# Mutating a minibinder against endoribonuclease YbeY

The target was endoribonuclease YbeY from Pseudobdellovibrionaceae.

Target sequence: MKVNIVNEPEKLLSAPQLKKLVQRICRYFAVKKIRNRQMLLKKKELTVVFLSRAEMKTINYQFRKKNKPTDILSFASGDPESLGELLLCLPVLEEQAKRQQHSLQHETAYMLIHGILHLLGYDHELSKAEEQLMFRLQDRCFEEISRLFRSNIQSNST

Starting binder: SDEEYIPELRRKIRRALEAAARAIRESRHDSEEARAFREASRPELARIARRLRNPRPSLLTLLEFYLMAQYILIQTLSGNPDPSVPVAH

A model of the two together, with the target as the first chain:
């Protein structure tokens, strides 16, 4: 799967490192017994876009009628070639990482996993059982990803 | 880079507009909600097509065009428009 990174922030990870991270998340789920995993095998591209607070607020208002930024938005695609678009707001992720005493890389990786599961059709707001399932999938993927990216994702946790 | 992505994004917008317009024409979803959504969507697609031709919009504006065209396409194909899409954390 081709991964497009747009507006990658300098203080997070390089564009090649972000592509590798996203591709590894996709490969992780492609071999699991999960909803719509065939999309990970068939779709040719996924796009990740980083936005400022003002930019995210604009899109969040346009599509969700929420006049505030948010951390991530997941847009499914009607294009048979595309898994979709993940829009991330790094300043919001920075605030969340500080509050939860995680590195920015930790928070970003967790949100990318979360966004990919949404693109596969998971929705934690549907039921408590769906929420618990989604959190388990996220946590297990994050553990695997953290092992592979140890120096880049968890270095700021201390 | 943004320079390489903008031409690709413009091509994606054109394809998305064509696909969304085709989905509207070929839709068999006849509920009042589905028909109302298609009627509201037609002028929106036309507006995007016009703005894409003349002024050179910012990257954010191009992204908004693309996301709106894809949103219209997906909701038209589903026949059951859902205002909770896209999904937030």
């Amino acid at each position: 799967m081709k991964v497009n990174i747009v507006n990658e922030p300098e203080k997070l990870l390089s564009a090649p490192q972000l592509k590798k991270l996203v591709q590894r998340i996709c490969r992780y789920f492609a071999v699991k017994k999960i909803r719509n995993r065939q999309m990970l095998l068939k779709k040719k591209e996924l796009t990740v876009v980083f936005l400022s607070r003002a930019e995210m607020k604009t899109i969040n208002y346009q599509f969700r009628k929420k006049n505030k930024p948010t951390d991530i938005l997941s847009f499914a695609s009607g294009d048979p070639e595309s898994l979709g678009e993940l829009l991330l707001c790094l300043p919001v992720l920075e605030e969340q990482a500080k509050r939860q005493q995680h590195s920015l890389q930790h928070e970003t990786a967790y949100m990318l996993i979360h966004g990919i599961l949404h693109l596969l059709g998971y929705d934690h707001e549907l039921s408590k059982a769906e929420e618990q399932l989604m959190f388990r999938l996220q946590d297990r993927c994050f553990e695997e990803i953290s092992r592979l990216f140890r120096s880049n994702i968890q270095s700021n946790s201390t | 880079s943004d320079e390489e992505y903008i031409p690709e994004l413009r091509r994606k917008i054109r394809r998305a507009l064509e696909a969304a317009a085709r989905a509207i024409r070929e839709s068999r979803h006849d509920s009042e909600e589905a028909r109302a959504f298609r009627e509201a969507s037609r002028p929106e697609l036309a507006r995007i097509a016009r703005r894409l031709r003349n002024p050179r919009p910012s990257l954010l504006t191009l992204l908004e065009f693309y996301l709106m065209a894809q949103y219209i396409l997906i909701q038209t194909l589903s026949g059951n428009p859902d205002p909770s899409v896209p999904v937030a954390h």

Every structure and binding outcome here came from computation, not experiment.

## Round 1: L67T/A88G

With L67T/A88G, predicted binding suffered badly. Binder Leu67, on helix 3, had rested against target Ile59, Phe63, Phe75 and Glu85, whereas the smaller, polar threonine reached only the phenylalanines. In the binder's C-terminal tail, Gly88 gave up alanine's packing against target Arg64, and its neighbor His89 lost contact with target His114. An underfilled hydrophobic patch and a floppier tail were both plausible causes. The starting binder remained the parent sequence.

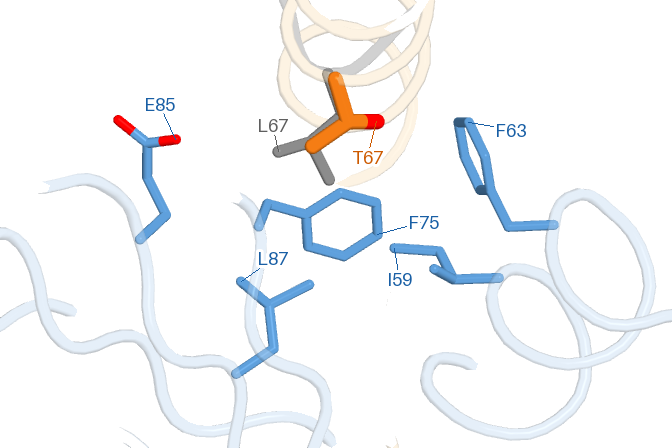
L67T, with the old side chain in gray, the new one in orange, and target Ile59, Phe63, Phe75, Glu85 and Leu87 in blue. Here and below, any dashes link polar atoms that lie close in one sampled model; a bond that most other predictions lack is treated as absent in the text.

## Round 2: D2N/P86V

D2N/P86V probably improved binding, according to the prediction. Binder Asp2, on helix 1, had only grazed target Val6 and Asn7. Asparagine, which can donate hydrogen bonds as well as accept them, bonded to both the backbone and side chain of Asn7. In the tail, Val86 kept proline's contacts with target Phe63, Arg64 and Phe75. The new hydrogen bonds offered the most visible explanation, but neither mutation was tested alone. Both entered the parent sequence.

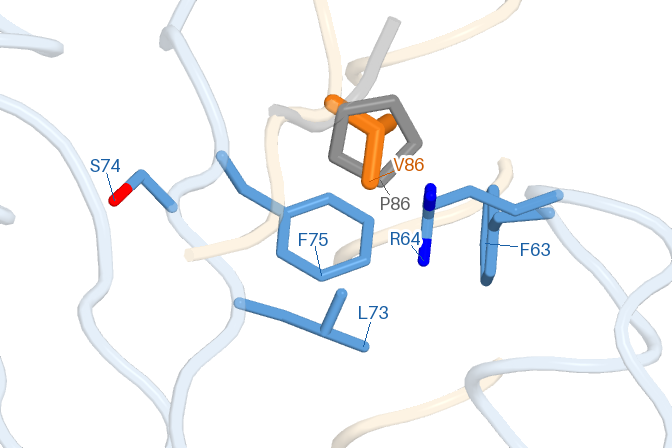
P86V beside target Phe63, Arg64 and Phe75.

## Round 3: E8F/L67V

E8F/L67V made modelled binding weaker. Replacing binder Glu8 on helix 1 turned a like-charge encounter with target Glu45 into a packing contact, but sacrificed a salt bridge to target Lys2. Binder Val67 still touched target Phe63 and Phe75, yet fell short of Glu85 and Leu87. A new salt bridge from binder Lys12 to target Glu85 apparently did not compensate, and the pair was dropped.

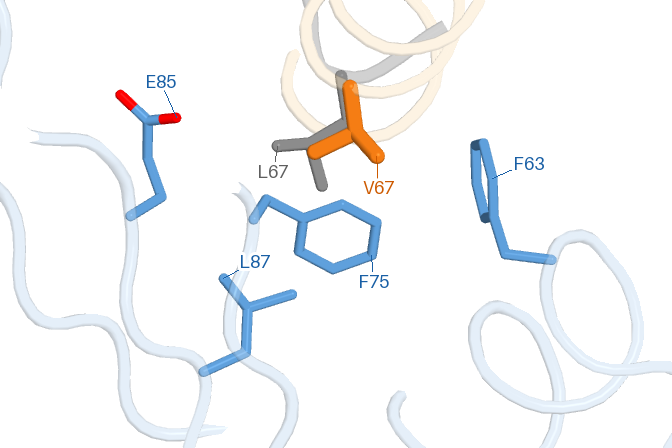
L67V among target Phe63, Phe75, Glu85 and Leu87.

## Round 4: Y5L/L67F/I74H/A88V

Under Y5L/L67F/I74H/A88V, computed binding fell sharply. In the parent sequence, Tyr5 lay against target Asn4 and Val6, Leu67 against the Phe63/Phe75 patch, Ile74 along target Ala76 to Gly78, and Ala88 against target Arg64. The mutant could not be placed reliably on the target, so there were no new contacts to explain the result. Nothing was kept.

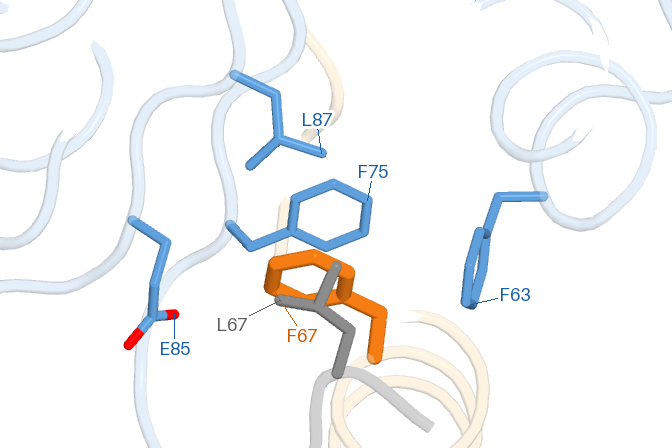
L67F with target Phe63, Phe75, Glu85 and Leu87.

## Round 5: Y66K/L67V/L73S/H89L

Y66K/L67V/L73S/H89L was predicted to impair binding severely. Binder Lys66 swapped tyrosine's packing against target Glu85 for a salt bridge, but Val67 again lost reach and Ser73 let go of target Gly78. Binder His89 had hydrogen-bonded to target Asp71, which a leucine side chain cannot do; Leu89 settled against target Arg64 and Thr70 instead. The combined losses seemingly outweighed the new charge pair, and the parent sequence stood.

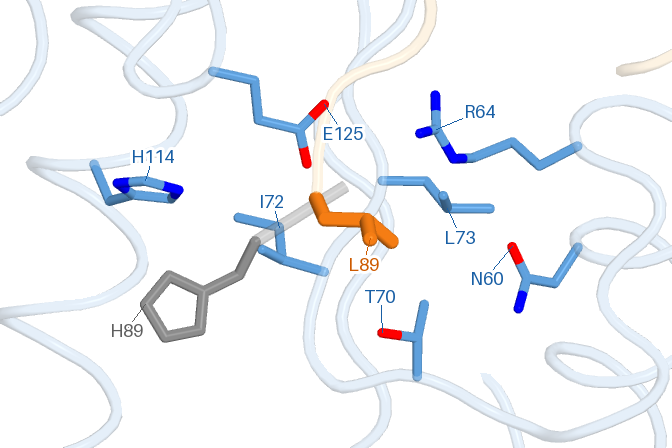
H89L near target Arg64, Thr70 and His114.

## Round 6: L67F/Q70N

L67F/Q70N made predicted binding weaker. Binder Phe67 kept leucine's partners and added target Ile59, but binder Glu64 and Tyr71 lost their packing against target Ile59 and Phe63, respectively, perhaps crowded by the ring. Binder Gln70 had hydrogen-bonded to the backbone of target Gly78 and Asp79, and asparagine, one carbon shorter, merely brushed that loop. Both mutations were discarded.

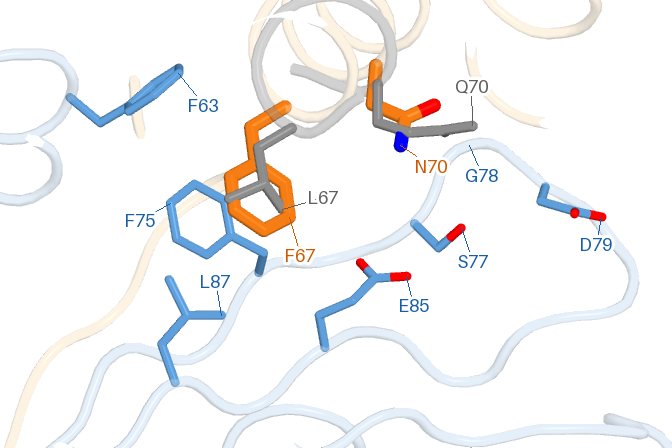
L67F and Q70N with target Phe63, Phe75, Gly78 and Asp79.

## Round 7: Q70M/V86I

In the case of Q70M/V86I, modelled binding suffered. Binder Met70 touched target Gly78 but lacked the amide that had bonded to the loop's backbone. Binder Ile86 met the same target residues as valine. That made the lost hydrogen bonds the likelier cause, although the extra bulk at 86 could not be ruled out. Neither mutation was retained.

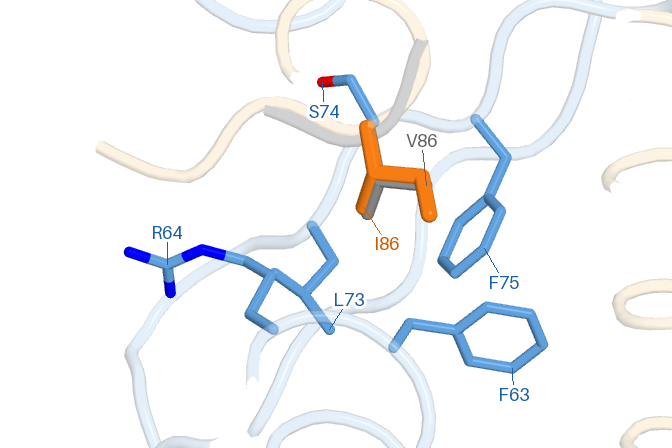
V86I beside target Phe63, Arg64 and Phe75.

## Round 8: N2H/M68Y/S84Y/H89F

N2H/M68Y/S84Y/H89F probably impaired binding, going by the computation. Binder His2 lost the bond to the backbone of target Asn7, Tyr68 kept target Phe63 but lost Gln62, and Tyr84 only skimmed Phe63 from a previously unengaged position. Binder Phe89 packed among target Tyr110, Met111 and Phe135, without histidine's hydrogen bonds to Asp71 and His124. The added aromatic surface appeared a poor trade for those polar contacts, and the set was dropped.

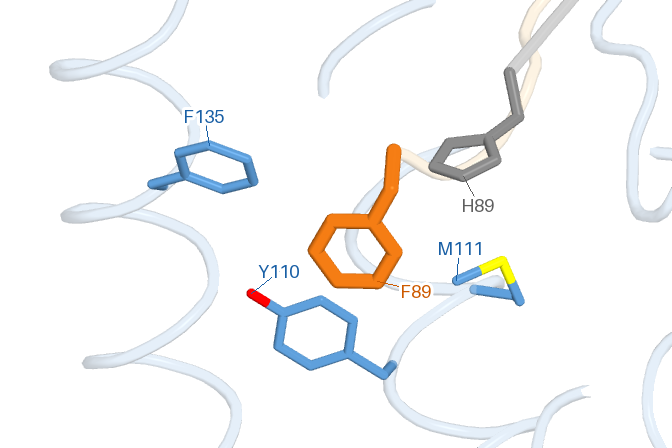
H89F with target Tyr110, Met111 and Phe135, the old binder overlaid on the new pose.

## Round 9: N2D/L67F/I74F/V85P

N2D/L67F/I74F/V85P made computed binding much weaker. Returning binder position 2 to aspartate removed its hydrogen bonds to target Asn7. Binder Phe74 found no stable contact where isoleucine had fitted along target Ala76 to Gly78. Binder Phe67 kept its partners, but nearby Met68 and Tyr71 each lost packing, again suggesting crowding. Binder Pro85 preserved valine's backbone bond to target Ala76. The parent sequence was unchanged.

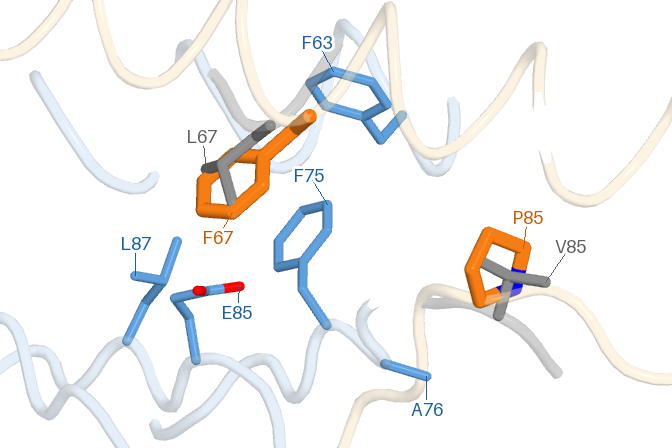
L67F and V85P with target Phe63, Phe75, Ala76, Glu85 and Leu87.

## Round 10: Y5L/K12E

With Y5L/K12E, predicted binding declined. On helix 1, Leu5 still touched target Val6 but missed Asn4, which the tyrosine had reached. The charge reversal at binder position 12 broke the salt bridge to target Glu45 and put a carboxylate near target Asp79, presumably adding repulsion. Neither was carried forward.

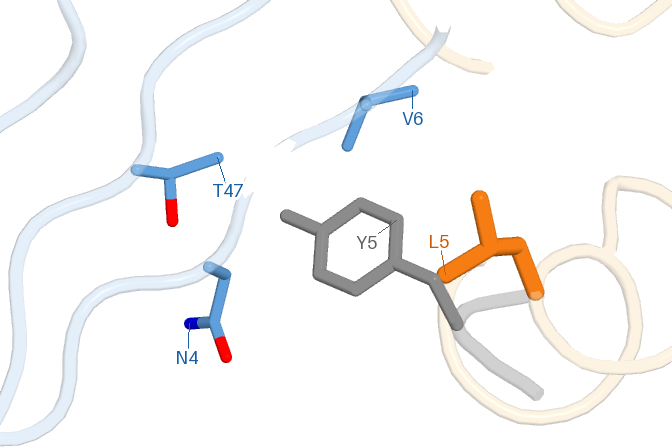
Y5L next to target Asn4, Val6 and Thr47.

## Round 11: N2K/Y71W/V86F/V87Q

N2K/Y71W/V86F/V87Q was predicted to impair binding. Binder Lys2 lost asparagine's hydrogen bonds to target Asn7. Binder Trp71 and Phe86 retained their predecessors' contacts around target Phe63, and binder Gln87 still paired with the backbone of target Ser74 and touched His118. Position 2 showed the clearest loss, though binder Ile74 also slipped off target Ala76. Gains elsewhere did not rescue the set, and it was discarded.

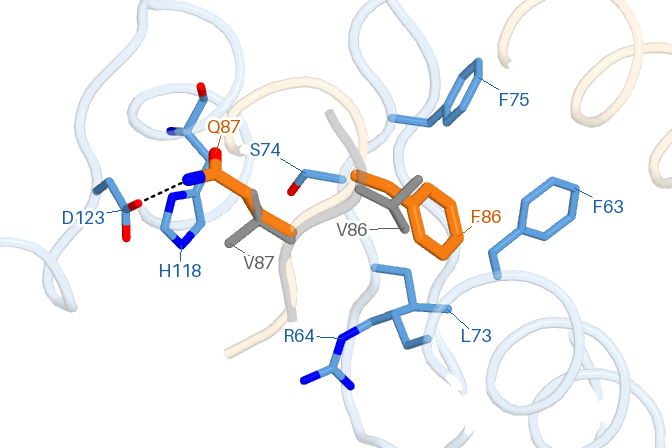
V87Q and V86F with target Phe63, Arg64, Ser74, Phe75 and His118.

## Round 12: L60W/V86N

L60W/V86N made modelled binding weaker. On helix 3, Trp60 extended leucine's contacts with target Glu55 and Ile59 to include Leu51 and Thr58. However, polar binder Asn86 left the site formed by target Phe63, Arg64 and Phe75, moving to the Ser74 backbone and His118. Losing that nonpolar packing may have cost more than the tryptophan offered. Both were dropped.

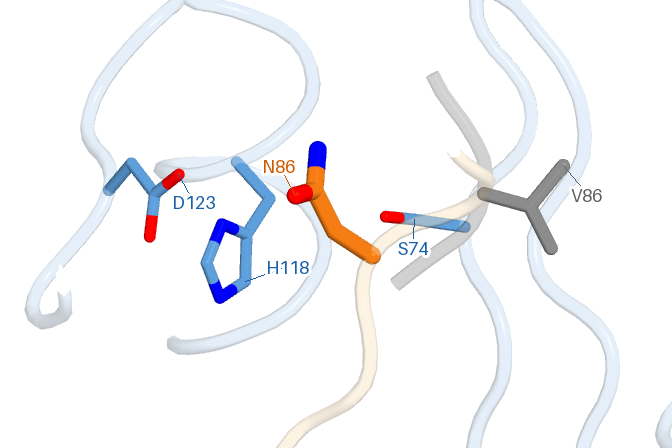
V86N with target Ser74, His118 and Asp123, the old binder overlaid on the new pose.

## Round 13: L60F/L77R

With L60F/L77R, predicted binding improved. Binder Phe60 covered target Leu51, Glu55, Thr58 and Ile59, as tryptophan had, this time with binder Val86 left intact. Further along helix 3, Leu77 had made no lasting contact, whereas the longer arginine hydrogen-bonded to the backbone of target Gly78. Binder Glu64 also traded its packing against target Ile59 for a hydrogen bond to Gln62. Either mutation could have helped, and both joined the parent sequence.

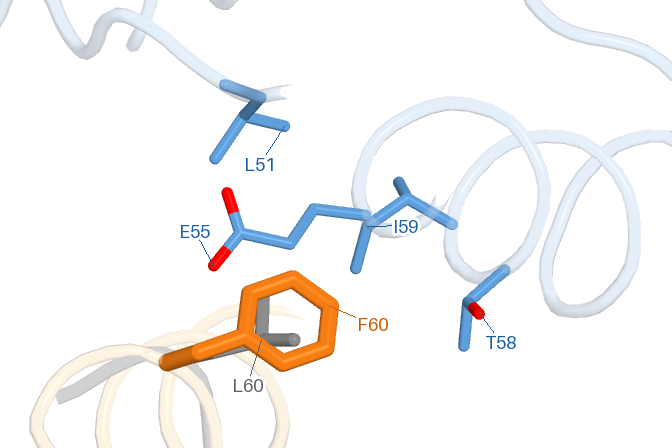
L60F against target Leu51, Glu55, Thr58 and Ile59.

## Round 14: L59Y/L67I

L59Y/L67I probably made little difference to binding, as modelled. Binder Tyr59 touched target Val6, just as leucine had. Binder Ile67 held target Phe63 and Phe75 while exchanging Ile59 and Glu85 for Leu87. Hydrogen bonds appeared near the binder's N-terminus and disappeared along helix 3, possibly cancelling out. The parent sequence kept both leucines.

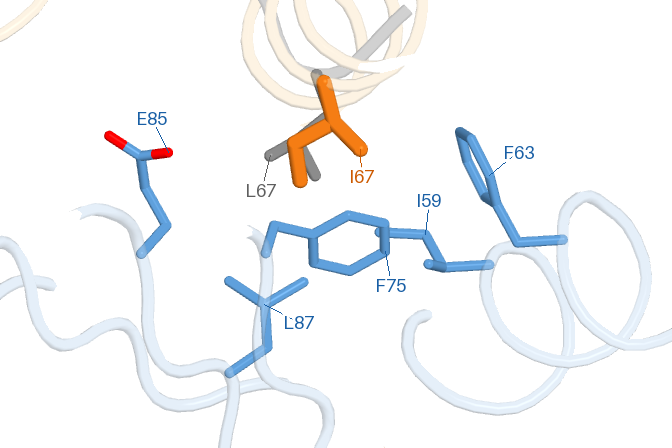
L67I among target Ile59, Phe63, Phe75, Glu85 and Leu87.

## Round 15: E18R/E64L/V85N/A88K

E18R/E64L/V85N/A88K made predicted binding stronger. Binder Leu64 replaced the hydrogen bond to target Gln62 with nonpolar packing against Ile59. Binder position 18 had no stable contact before or after.

The tail shifted by one residue. Binder Asn85 yielded the backbone bond with target Ala76 to binder Val86, and binder Val87 moved onto target Arg64. Binder Lys88 left alanine's spot at Arg64, paired with the backbone of target Ser74 and lay against His118 and Asp123, whose negative charge may have suited it. No single mutation could be credited. All four were kept, giving the best design of the run.

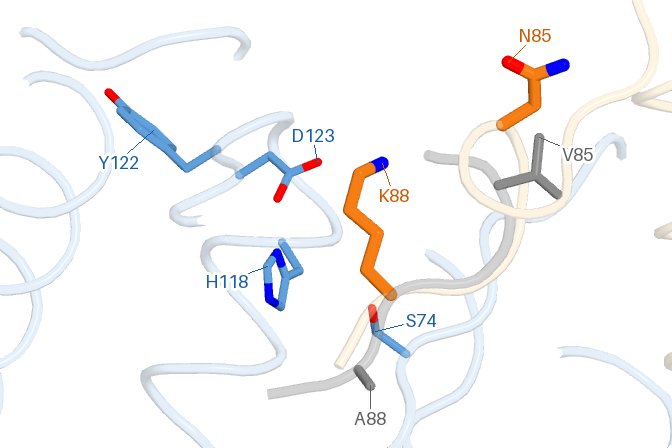
A88K and V85N with target Ser74, His118, Tyr122 and Asp123, the old binder overlaid on the new pose.

## The design with D2N/E18R/L60F/E64L/L77R/V85N/P86V/A88K

Final binder: SNEEYIPELRRKIRRALRAAARAIRESRHDSEEARAFREASRPELARIARRLRNPRPSLFTLLLFYLMAQYILIQTRSGNPDPSNVVKH

Its interface was modelled with confidence, and its predicted binding was far better than the starting binder's.

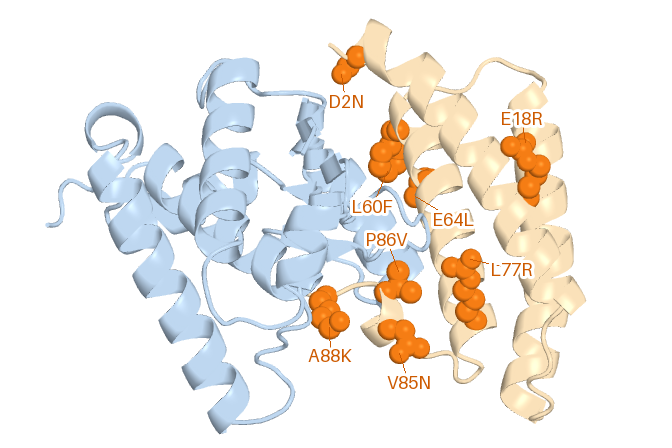
The final complex, with the target pale blue, the binder pale orange and the side chains that differ from the start as orange spheres.

## What the predictions favored

Mutations always came in groups, so these preferences are inferences. On binder helix 3, the predictions favored nonpolar side chains facing target Leu51, Ile59, Phe63 and Phe75: Phe60, Leu64, Leu67, Met68 and Tyr71. Position 67 suited leucine and seemed to tolerate isoleucine, while every variant with threonine, valine or phenylalanine there fared worse. Around target Gly78, the favored arrangement combined packing from binder Leu73 and Ile74 with long hydrogen-bond donors, Gln70 and Arg77.

On helix 1, the preferred residues were Asn2 for bonding to target Asn7, Tyr5 for packing, and Glu8 and Lys12 opposite target Lys2 and Glu45. The tail did best with backbone bonds to target Ser74 and Ala76, a valine against target Arg64 and Phe75, binder Lys88 near target Asp123, and binder His89 bonded to target Asp71.

The changes to avoid were resizing binder position 67, placing an acid at 12, putting a ring at 74, and giving up the hydrogen-bonding side chains of Asn2, Gln70 or His89.